A surface that mixes charged side chains with exposed aromatic rings poses a double problem: a binder has to cover the greasy patches without burying polar groups that have no partner. Our target, an Immunity protein 30 domain-containing protein from Ruminococcus, presents such a surface to an antibody Fv.

Target sequence: MDTLLEKLESLVGSDDFEYDSEDIISEMEAEGAGFEIVEALLGIMERHPLADFGMPGAMVHFIERFYPQFVPLLIDSVKRAPSLHTVWMLNRCINGASDKSELLSVLEGVINNENADNAVRDNAKEFFEYQSGSVN

Starting antibody: VH: QVQLVQSGAEVKKPGASVKVSCKGSGYNFLVNTIHWVRQAPGQRLEWIGEIKPLNLKTRYNQKFKGRVTLTVDISASTAYMELSSLRSEDTAVYYCARSLFLTIIFDIWGQGTLVTVSS VL: DVVMTQSPLSLPVTPGEPASISCRSSQSLLETFLMIALNWYLQKPGQSPQLLIYGASYRASGVPDRFSGSGSGTDFTLKISRVEAEDVGVYYCMQHLQLPLTFGQGTKVEIK

The predicted pose of the binder on its target:
Amino acid sequence: MDTLLEKLESLVGSDDFEYDSEDIISEMEAEGAGFEIVEALLGIMERHPLADFGMPGAMVHFIERFYPQFVPLLIDSVKRAPSLHTVWMLNRCINGASDKSELLSVLEGVINNENADNAVRDNAKEFFEYQSGSVN
Amino acid sequence: QVQLVQSGAEVKKPGASVKVSCKGSGYNFLVNTIHWVRQAPGQRLEWIGEIKPLNLKTRYNQKFKGRVTLTVDISASTAYMELSSLRSEDTAVYYCARSLFLTIIFDIWGQGTLVTVSS
Amino acid sequence: DVVMTQSPLSLPVTPGEPASISCRSSQSLLETFLMIALNWYLQKPGQSPQLLIYGASYRASGVPDRFSGSGSGTDFTLKISRVEAEDVGVYYCMQHLQLPLTFGQGTKVEIK
């Protein structure tokens, strides 16, 4: 399992990542991977805040199979090290939530996170304004 | 104000090429995807392709692959769609639209650019 | 390609009355438990399309609450609880589960 996770991370940023990640995630699933690898997958996104993992890509598909149980892990991940993909996943959770207030607060926290990449902060601001009903 | 402003109408002969521009303003151009959609007279909307300014990655509707090229000029916050080997059936209004990062939600559309292809 | 089929293609309405538009996909549009890959757009006469509904049921910012979306799997519905004169135009559903992105034929809503 750790070897497959290391292999997956080594391919981040490659032109073929979407295809290669599908294969690696499938291999992890065949080896019995479940909820226990969600934090590790989020960790890869944290370490590569501007990377394109797909639309949504195999990593997101795997993690979101565990809705709603993954949401506390996503919140911790976004607070710890926000990324374009994890902020986008947070926005998807806001859309589905009956009580949006905590998730909106987490999203607002990204805007104010001086350690986050400016592109991630801008993206969070756009999502926050959209979810709050703000218009241009 | 978030907006997309497209270049003006074009009249072309069959076999020519056209390049339509789409200038974005009021948002972070780098992190949002630009899509191109066309509508021939009386027809449904038809997706042409997308480009991500962040990594320049493109995806095309296979119907147009080989004839369409999507590019961006990040410093000018402008996307371009070039369509070659024009035919009369390419007569349409061509739209650009942005999607919020990865959402495939076209919340802002350009005003459209009429391209007329006539012999 | 995922085929999107709308009905009716033409919907004459009287202002103040409800309207309902059906959209059917050739395959399920469930992407994850968090997303149904189905959007609705309105193209008013002489205008660009505008977003109404995303995720089958989420109303876009600024869209009046007389618009609602529902459905799952392959069958989706857009409802207008009380049609107003400014609601005329062509309504399109769009799927984004897989490329190419595909639209329905459109439903033209007009005052009768």

Every structure and outcome here is a computed view of the interface, not a laboratory measurement. Antibody residues carry HC (heavy chain) or LC (light chain), and unprefixed residues belong to the target. Numbering is sequential along each chain. Each round edits the best design so far, called the template, and is judged against it.

## Round 1: LC T32G

The model says LC T32G leaves the interface about as strong as before. In CDR-L1, LC T32 rests against H61 and E64 and hydrogen-bonds to E64 and R92. Glycine has no side chain and keeps none of this, so the contacts do not explain the even result. The template stays.

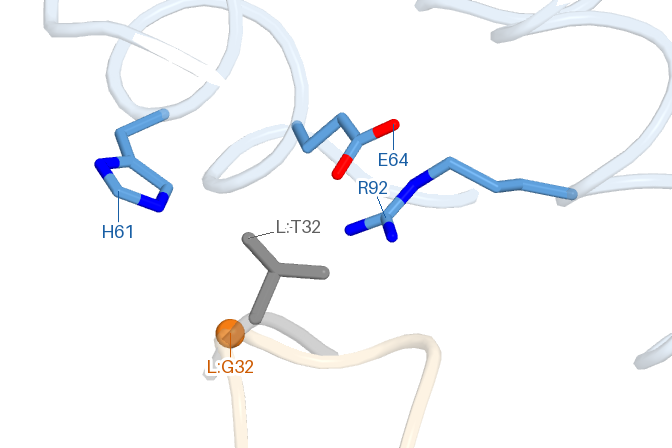
LC T32G beside H61, E64 and R92, with the old side chain gray, the new residue orange and target residues blue. Here and below, any dashes link polar atoms that lie close in one sampled model; only those that persist from model to model count as bonds in the text.

## Round 2: LC S61Y

For the LC S61Y variant, predicted binding persists essentially unchanged. The CDR-L2 serine touches Y130, whereas tyrosine lies against G133 and V135 and hydrogen-bonds to the G133 backbone. This looks like an even trade, and the template keeps serine.

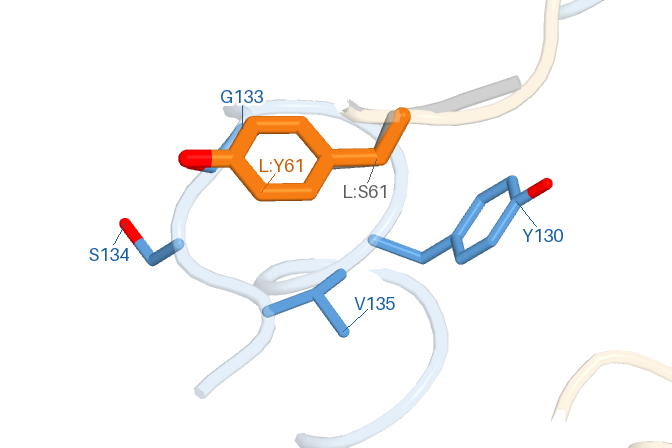
LC S61Y with target Y130, G133, S134 and V135.

## Round 3: HC K57F and LC Y54I

Our model suggests that HC K57F with LC Y54I hinders recognition of the target. HC K57 forms a salt bridge with E18, which uncharged phenylalanine cannot do. The framework residue LC Y54 hydrogen-bonds to N95 and lies against N95 and Y130, while isoleucine lacks both its hydroxyl and its reach. Neither replacement finds a lasting contact, and either loss could be responsible. Both edits are dropped.

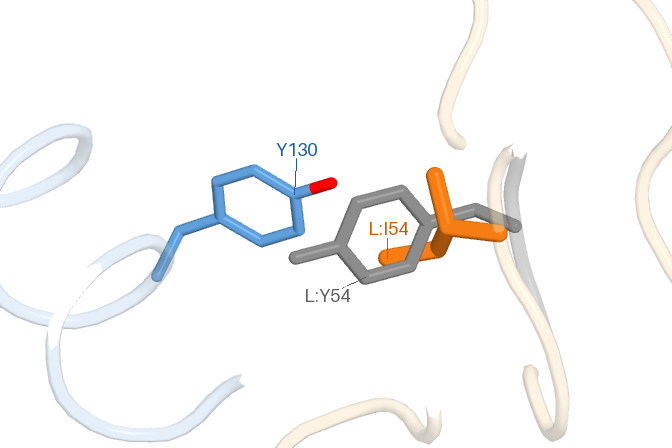
LC Y54I near target Y130, with the old binder laid onto the new pose.

## Round 4: HC L100T and LC Y58N

With HC L100T and LC Y58N, binding drops, according to the model. In CDR-H3, HC L100 spans the rings of F127 and Y130, but the shorter threonine reaches only F127. The LC edit gives up contact with N95. Reduced packing at either position is a plausible cause, even though HC D107 gains a hydrogen bond to Y130. The template stays.

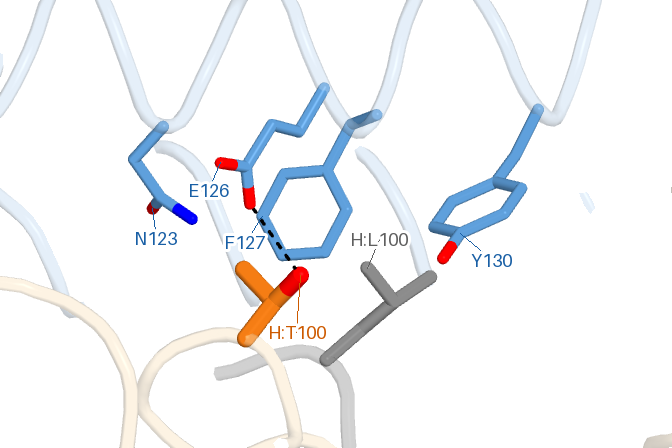
HC L100T with target N123, E126, F127 and Y130.

## Round 5: HC V31I and HC F101Y

HC V31I with HC F101Y is expected to leave binding as it is. The longer isoleucine keeps valine's contact with A119 and adds D122 and N123. HC F101 sits against L84 and H85; tyrosine there touches L84, W88 and N123 and hydrogen-bonds to H85. These conservative edits add contacts without a net predicted benefit, and neither is kept.

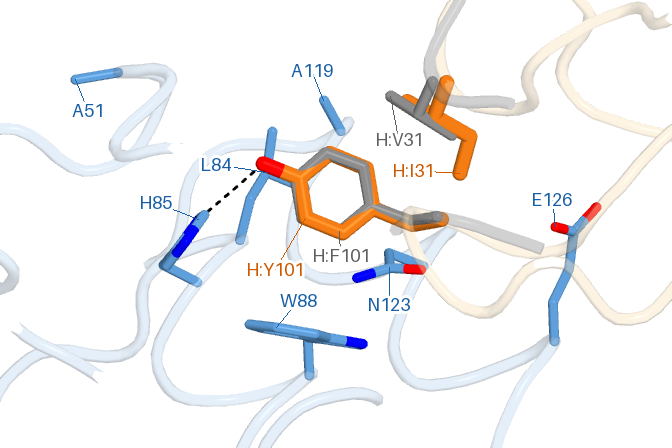
HC F101Y and HC V31I among target residues including L84, H85, W88, A119 and N123.

## Round 6: HC L100Y and LC E31D

The model says HC L100Y with LC E31D weakens the interface. Tyrosine retains F127 and Y130 and adds E126. Aspartate preserves the salt bridge to R92 but, being a methylene shorter than glutamate, no longer touches P56. Next door, LC T32 loses its contact with H61 and its hydrogen bond to E64. The cost may lie in a shifted CDR-L1 or in the bulkier HC residue, and the pair is discarded.

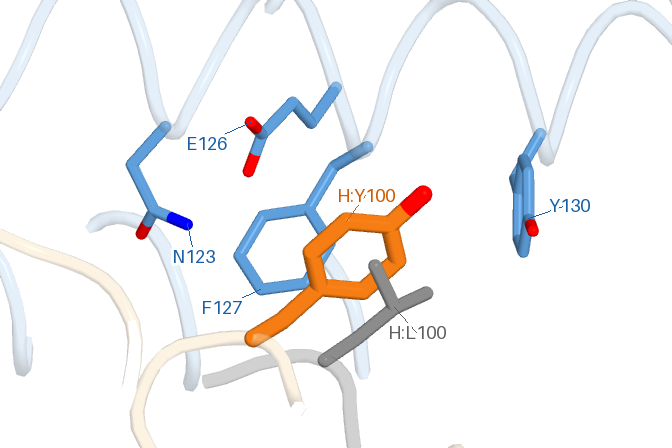
HC L100Y with target N123, E126, F127 and Y130.

## Round 7: HC N55R and LC Y58L

For the variant with HC N55R and LC Y58L, modelled binding stays about level. HC N55 only grazes D52, whereas the long arginine reaches the backbone of G13 with a hydrogen bond. Leucine takes over the contact of LC Y58 with N95, suggesting that this contact needs no ring. Hydrogen bonds from CDR-H1 to E126 disappear, perhaps offsetting any gain. The template is unchanged.

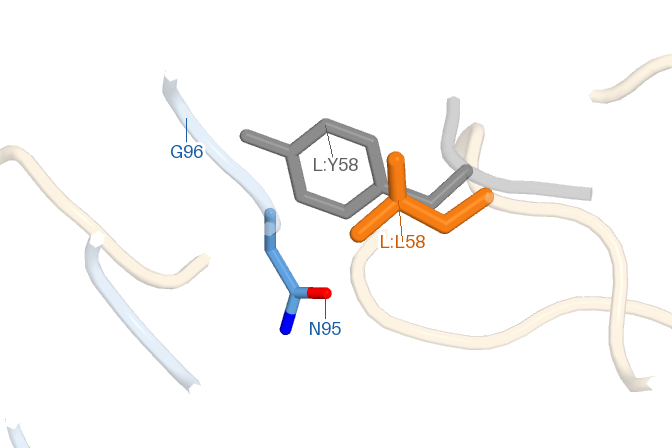
LC Y58L beside target N95 and G96.

## Round 8: HC T103I and LC M35V

Our model suggests that HC T103I with LC M35V has little effect on recognition. HC T103 touches F127, and the more hydrophobic isoleucine adds W88. LC M35 only brushes R92, so little is lost when valine makes no stable contact. Both edits appear tolerated, but neither is carried forward.

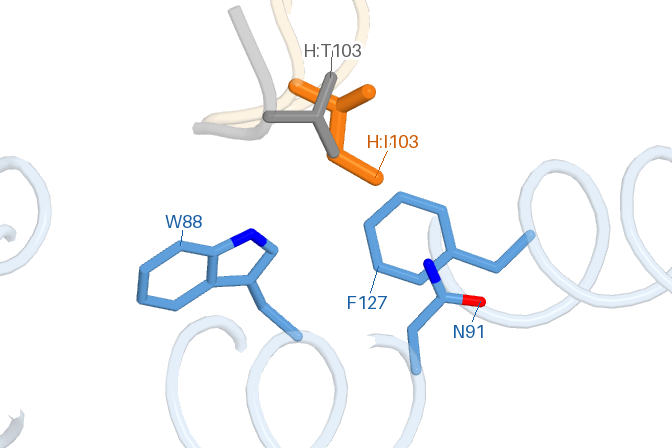
HC T103I with target W88, N91 and F127.

## Round 9: HC L102N and HC I104R

With HC L102N and HC I104R, binding rises in the model. HC L102 makes nonpolar contact with M55, H85 and W88. Asparagine, similar in size, keeps M55 and W88 and adds a hydrogen bond to the backbone of G54. Backbone groups in a target loop are often free to pair, which may be why an amide suits this spot.

HC R104 lies against M55 as isoleucine does, with no salt bridge to explain a benefit. The new hydrogen bond is the more visible change, but neither edit is tested alone. Both enter the template.

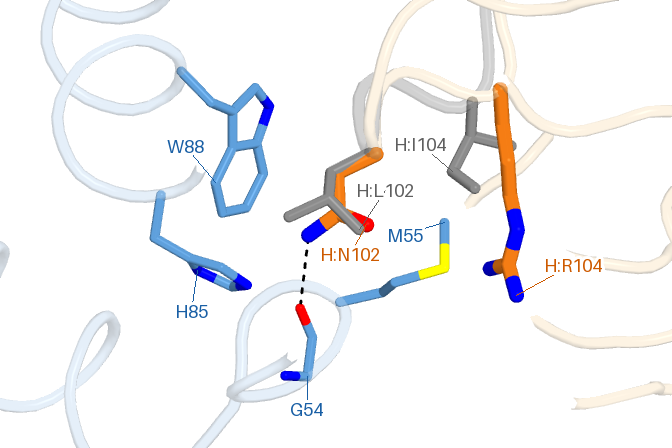
HC L102N and HC I104R with target G54, M55, H85 and W88.

## Round 10: LC F33P

LC F33P is expected to improve binding. In the current template, the phenylalanine touches E64 and Y67. Proline keeps both and adds R65 despite its smaller size. Because its ring restricts the backbone, it may hold CDR-L1 in a shape that fits the target, though that is an inference. LC P33 joins the template.

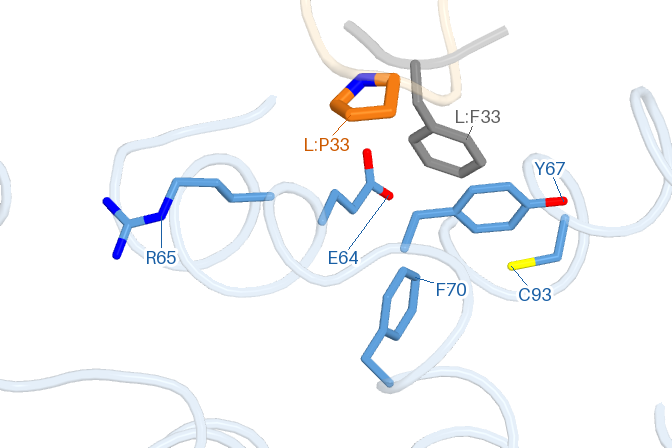
LC F33P with target E64, R65, Y67, F70 and C93.

## Round 11: HC N32H and LC L34F

The model says HC N32H with LC L34F weakens the interface. HC N32 hydrogen-bonds to E126, while histidine merely rests against it. LC L34 nestles among E64, Y67, F70, R92 and C93. Phenylalanine there loses C93, and nearby LC T32 loses its hydrogen bond to R92. Either edit could be costly, and neither is kept.

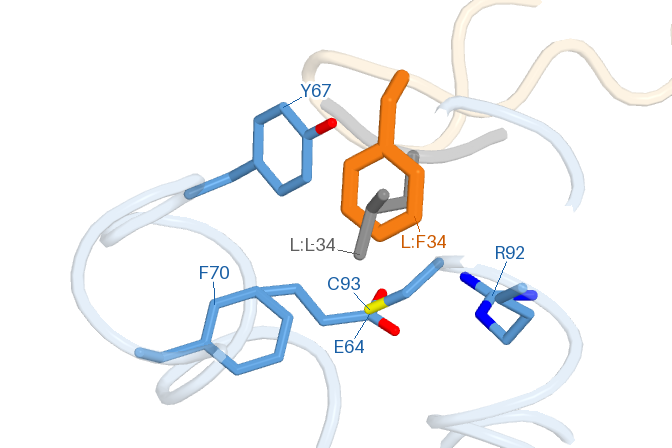
LC L34F among target E64, Y67, F70, R92 and C93.

## Round 12: HC N28K

For the HC N28K variant, computed binding is essentially unchanged. The asparagine hydrogen-bonds to D122 and, through its backbone, to E126. Lysine touches both and forms a salt bridge with D122, but elsewhere the bonds from HC N102 to G54 and from LC T32 to R92 are lost. The changes may simply cancel, and the template keeps asparagine.

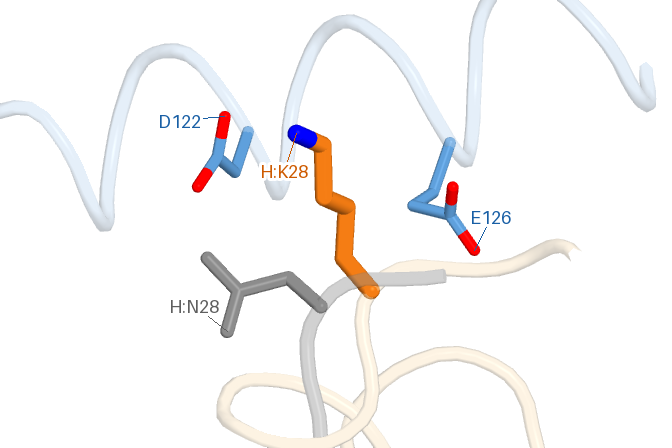
HC N28K beside target D122 and E126.

## Round 13: LC T32N

Our model suggests that LC T32N hinders recognition. Asparagine still hydrogen-bonds to E64, but loses threonine's bond to R92 and its packing against H61 and E64. Lost contacts alone are a weak explanation, since glycine is tolerated on the earlier template. More likely, the larger amide fits this spot poorly. Threonine stays.

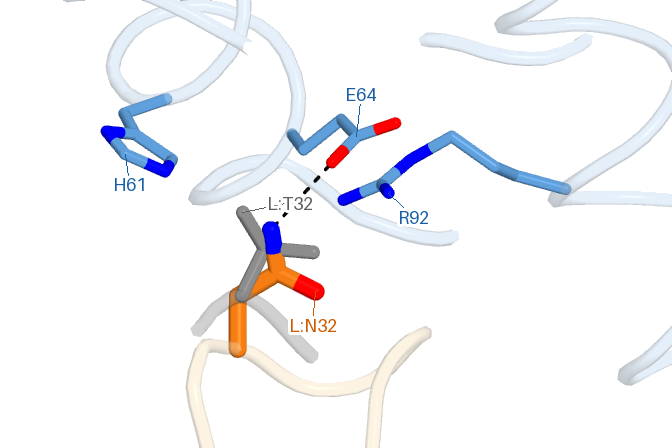
LC T32N with target H61, E64 and R92.

## Round 14: HC F101N and LC T32M

With HC F101N and LC T32M, modelled binding falls. The ring of HC F101 now covers L84, H85 and W88. Asparagine instead hydrogen-bonds to N123 and the L84 backbone and touches W88, N123 and F127. LC M32 lies along H61, E64 and R65 but cannot replace threonine's hydrogen bonds. Losing the ring, crowding CDR-L1, or both could explain the result. The template stays.

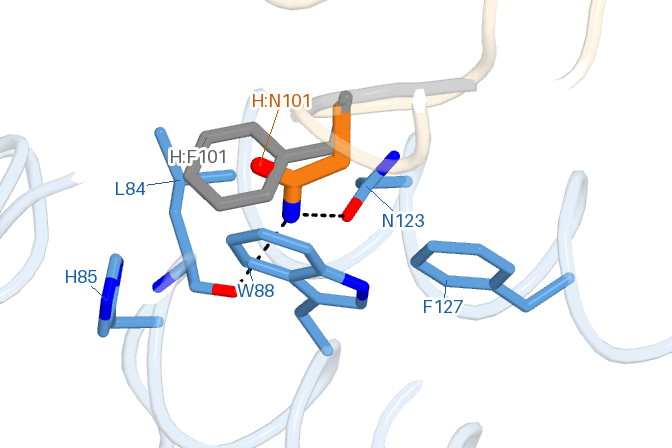
HC F101N with target L84, H85, W88, N123 and F127.

## Round 15: LC T32S

LC T32S is expected to leave binding as it is. Serine keeps the hydroxyl, the hydrogen bonds to E64 and R92, and the packing against E64. It gives up a methyl group and the contact with H61, which seem to matter little. The template retains threonine.

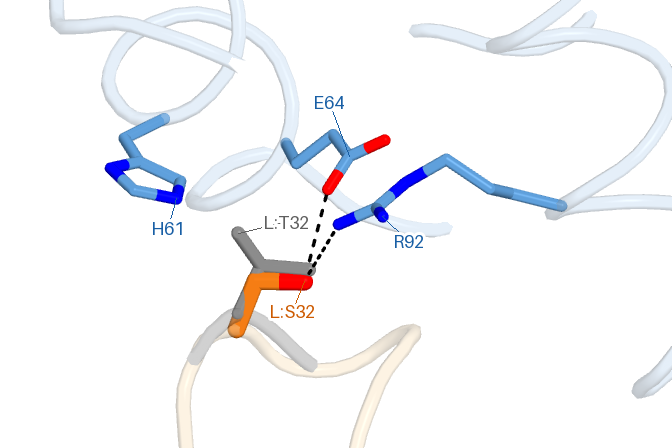
LC T32S with target H61, E64 and R92.

## Round 16: HC R59S and LC T32L

The model says HC R59S with LC T32L weakens the interface. Serine removes the salt bridge from HC R59 to E18. LC L32 still touches H61 and E64, but places a larger, nonpolar group where threonine bonds to charged E64 and R92. This fits a size limit at that position, although the lost salt bridge could also account for it. Neither edit is kept.

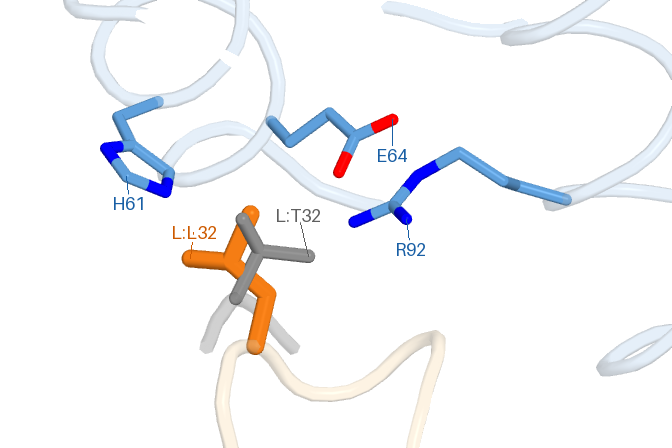
LC T32L with target H61, E64 and R92.

## Round 17: LC L34F

For the variant with LC L34F alone, predicted binding deteriorates. Phenylalanine touches the same residues as leucine: E64, Y67, F70, R92 and C93. Its neighbours change, however, as LC T32 loses its hydrogen bonds to E64 and R92 and LC P33 loses contact with E64. The ring probably nudges the loop out of place, and it may contribute to the result of round 11 too. Leucine stays.

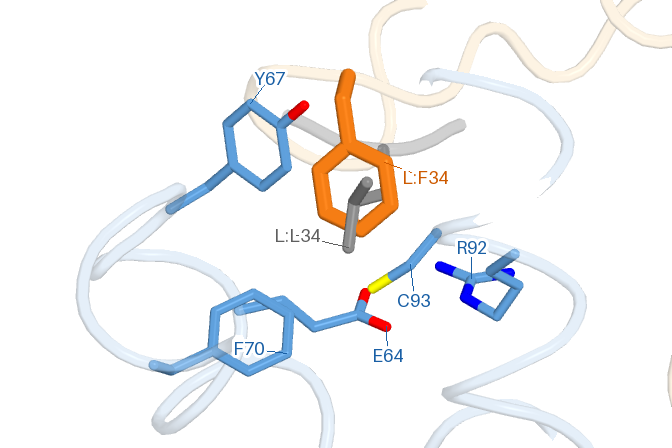
LC L34F with target E64, Y67, F70, R92 and C93.

## What this target wants

The best design is the template from round 10, which carries HC L102N, HC I104R and LC F33P. It is predicted to bind far better than the start, and its interface is modelled with confidence.

Final sequence: VH: QVQLVQSGAEVKKPGASVKVSCKGSGYNFLVNTIHWVRQAPGQRLEWIGEIKPLNLKTRYNQKFKGRVTLTVDISASTAYMELSSLRSEDTAVYYCARSLFNTRIFDIWGQGTLVTVSS VL: DVVMTQSPLSLPVTPGEPASISCRSSQSLLETPLMIALNWYLQKPGQSPQLLIYGASYRASGVPDRFSGSGSGTDFTLKISRVEAEDVGVYYCMQHLQLPLTFGQGTKVEIK

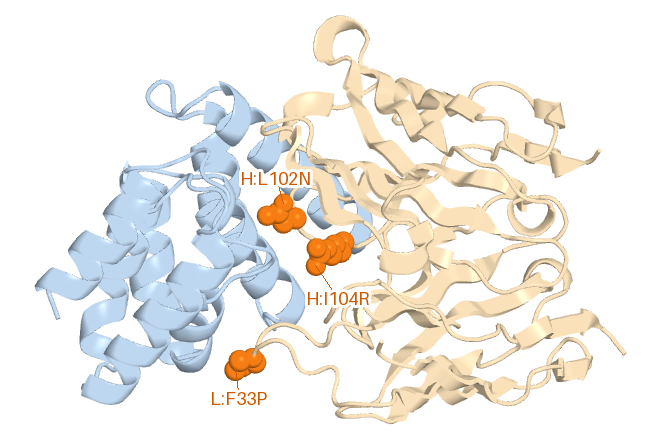
The final complex, with the target pale blue, the binder pale orange and the side chains of HC L102N, HC I104R and LC F33P as orange spheres.

In CDR-H3, the predictions favor hydrophobic cover with a well-placed polar group. HC L100 lies on F127 and Y130, and an aromatic ring at HC 101 meets L84, H85 and W88, though both positions are varied only in paired edits. HC N102 and HC R104 are favored together beside M55, where the asparagine hydrogen-bonds to D52 and the G54 backbone in the final model.

In CDR-L1, they favor compact side chains: a small residue such as threonine or serine at LC 32, proline at LC 33, and leucine over phenylalanine at LC 34. Every variant with a residue larger than threonine at LC 32 fares worse.

Around these loops, the favored design pairs HC K57 and HC R59 with E18, HC K52 with D52, HC N32 with E126, LC E31 with R92, and LC Y54 with N95. Paired edits that remove a salt bridge to E18 fare worse, so those charges are safer kept. Above all, the predictions argue against extra bulk at LC 32 and LC 34, and against assuming that more contacts make a better design.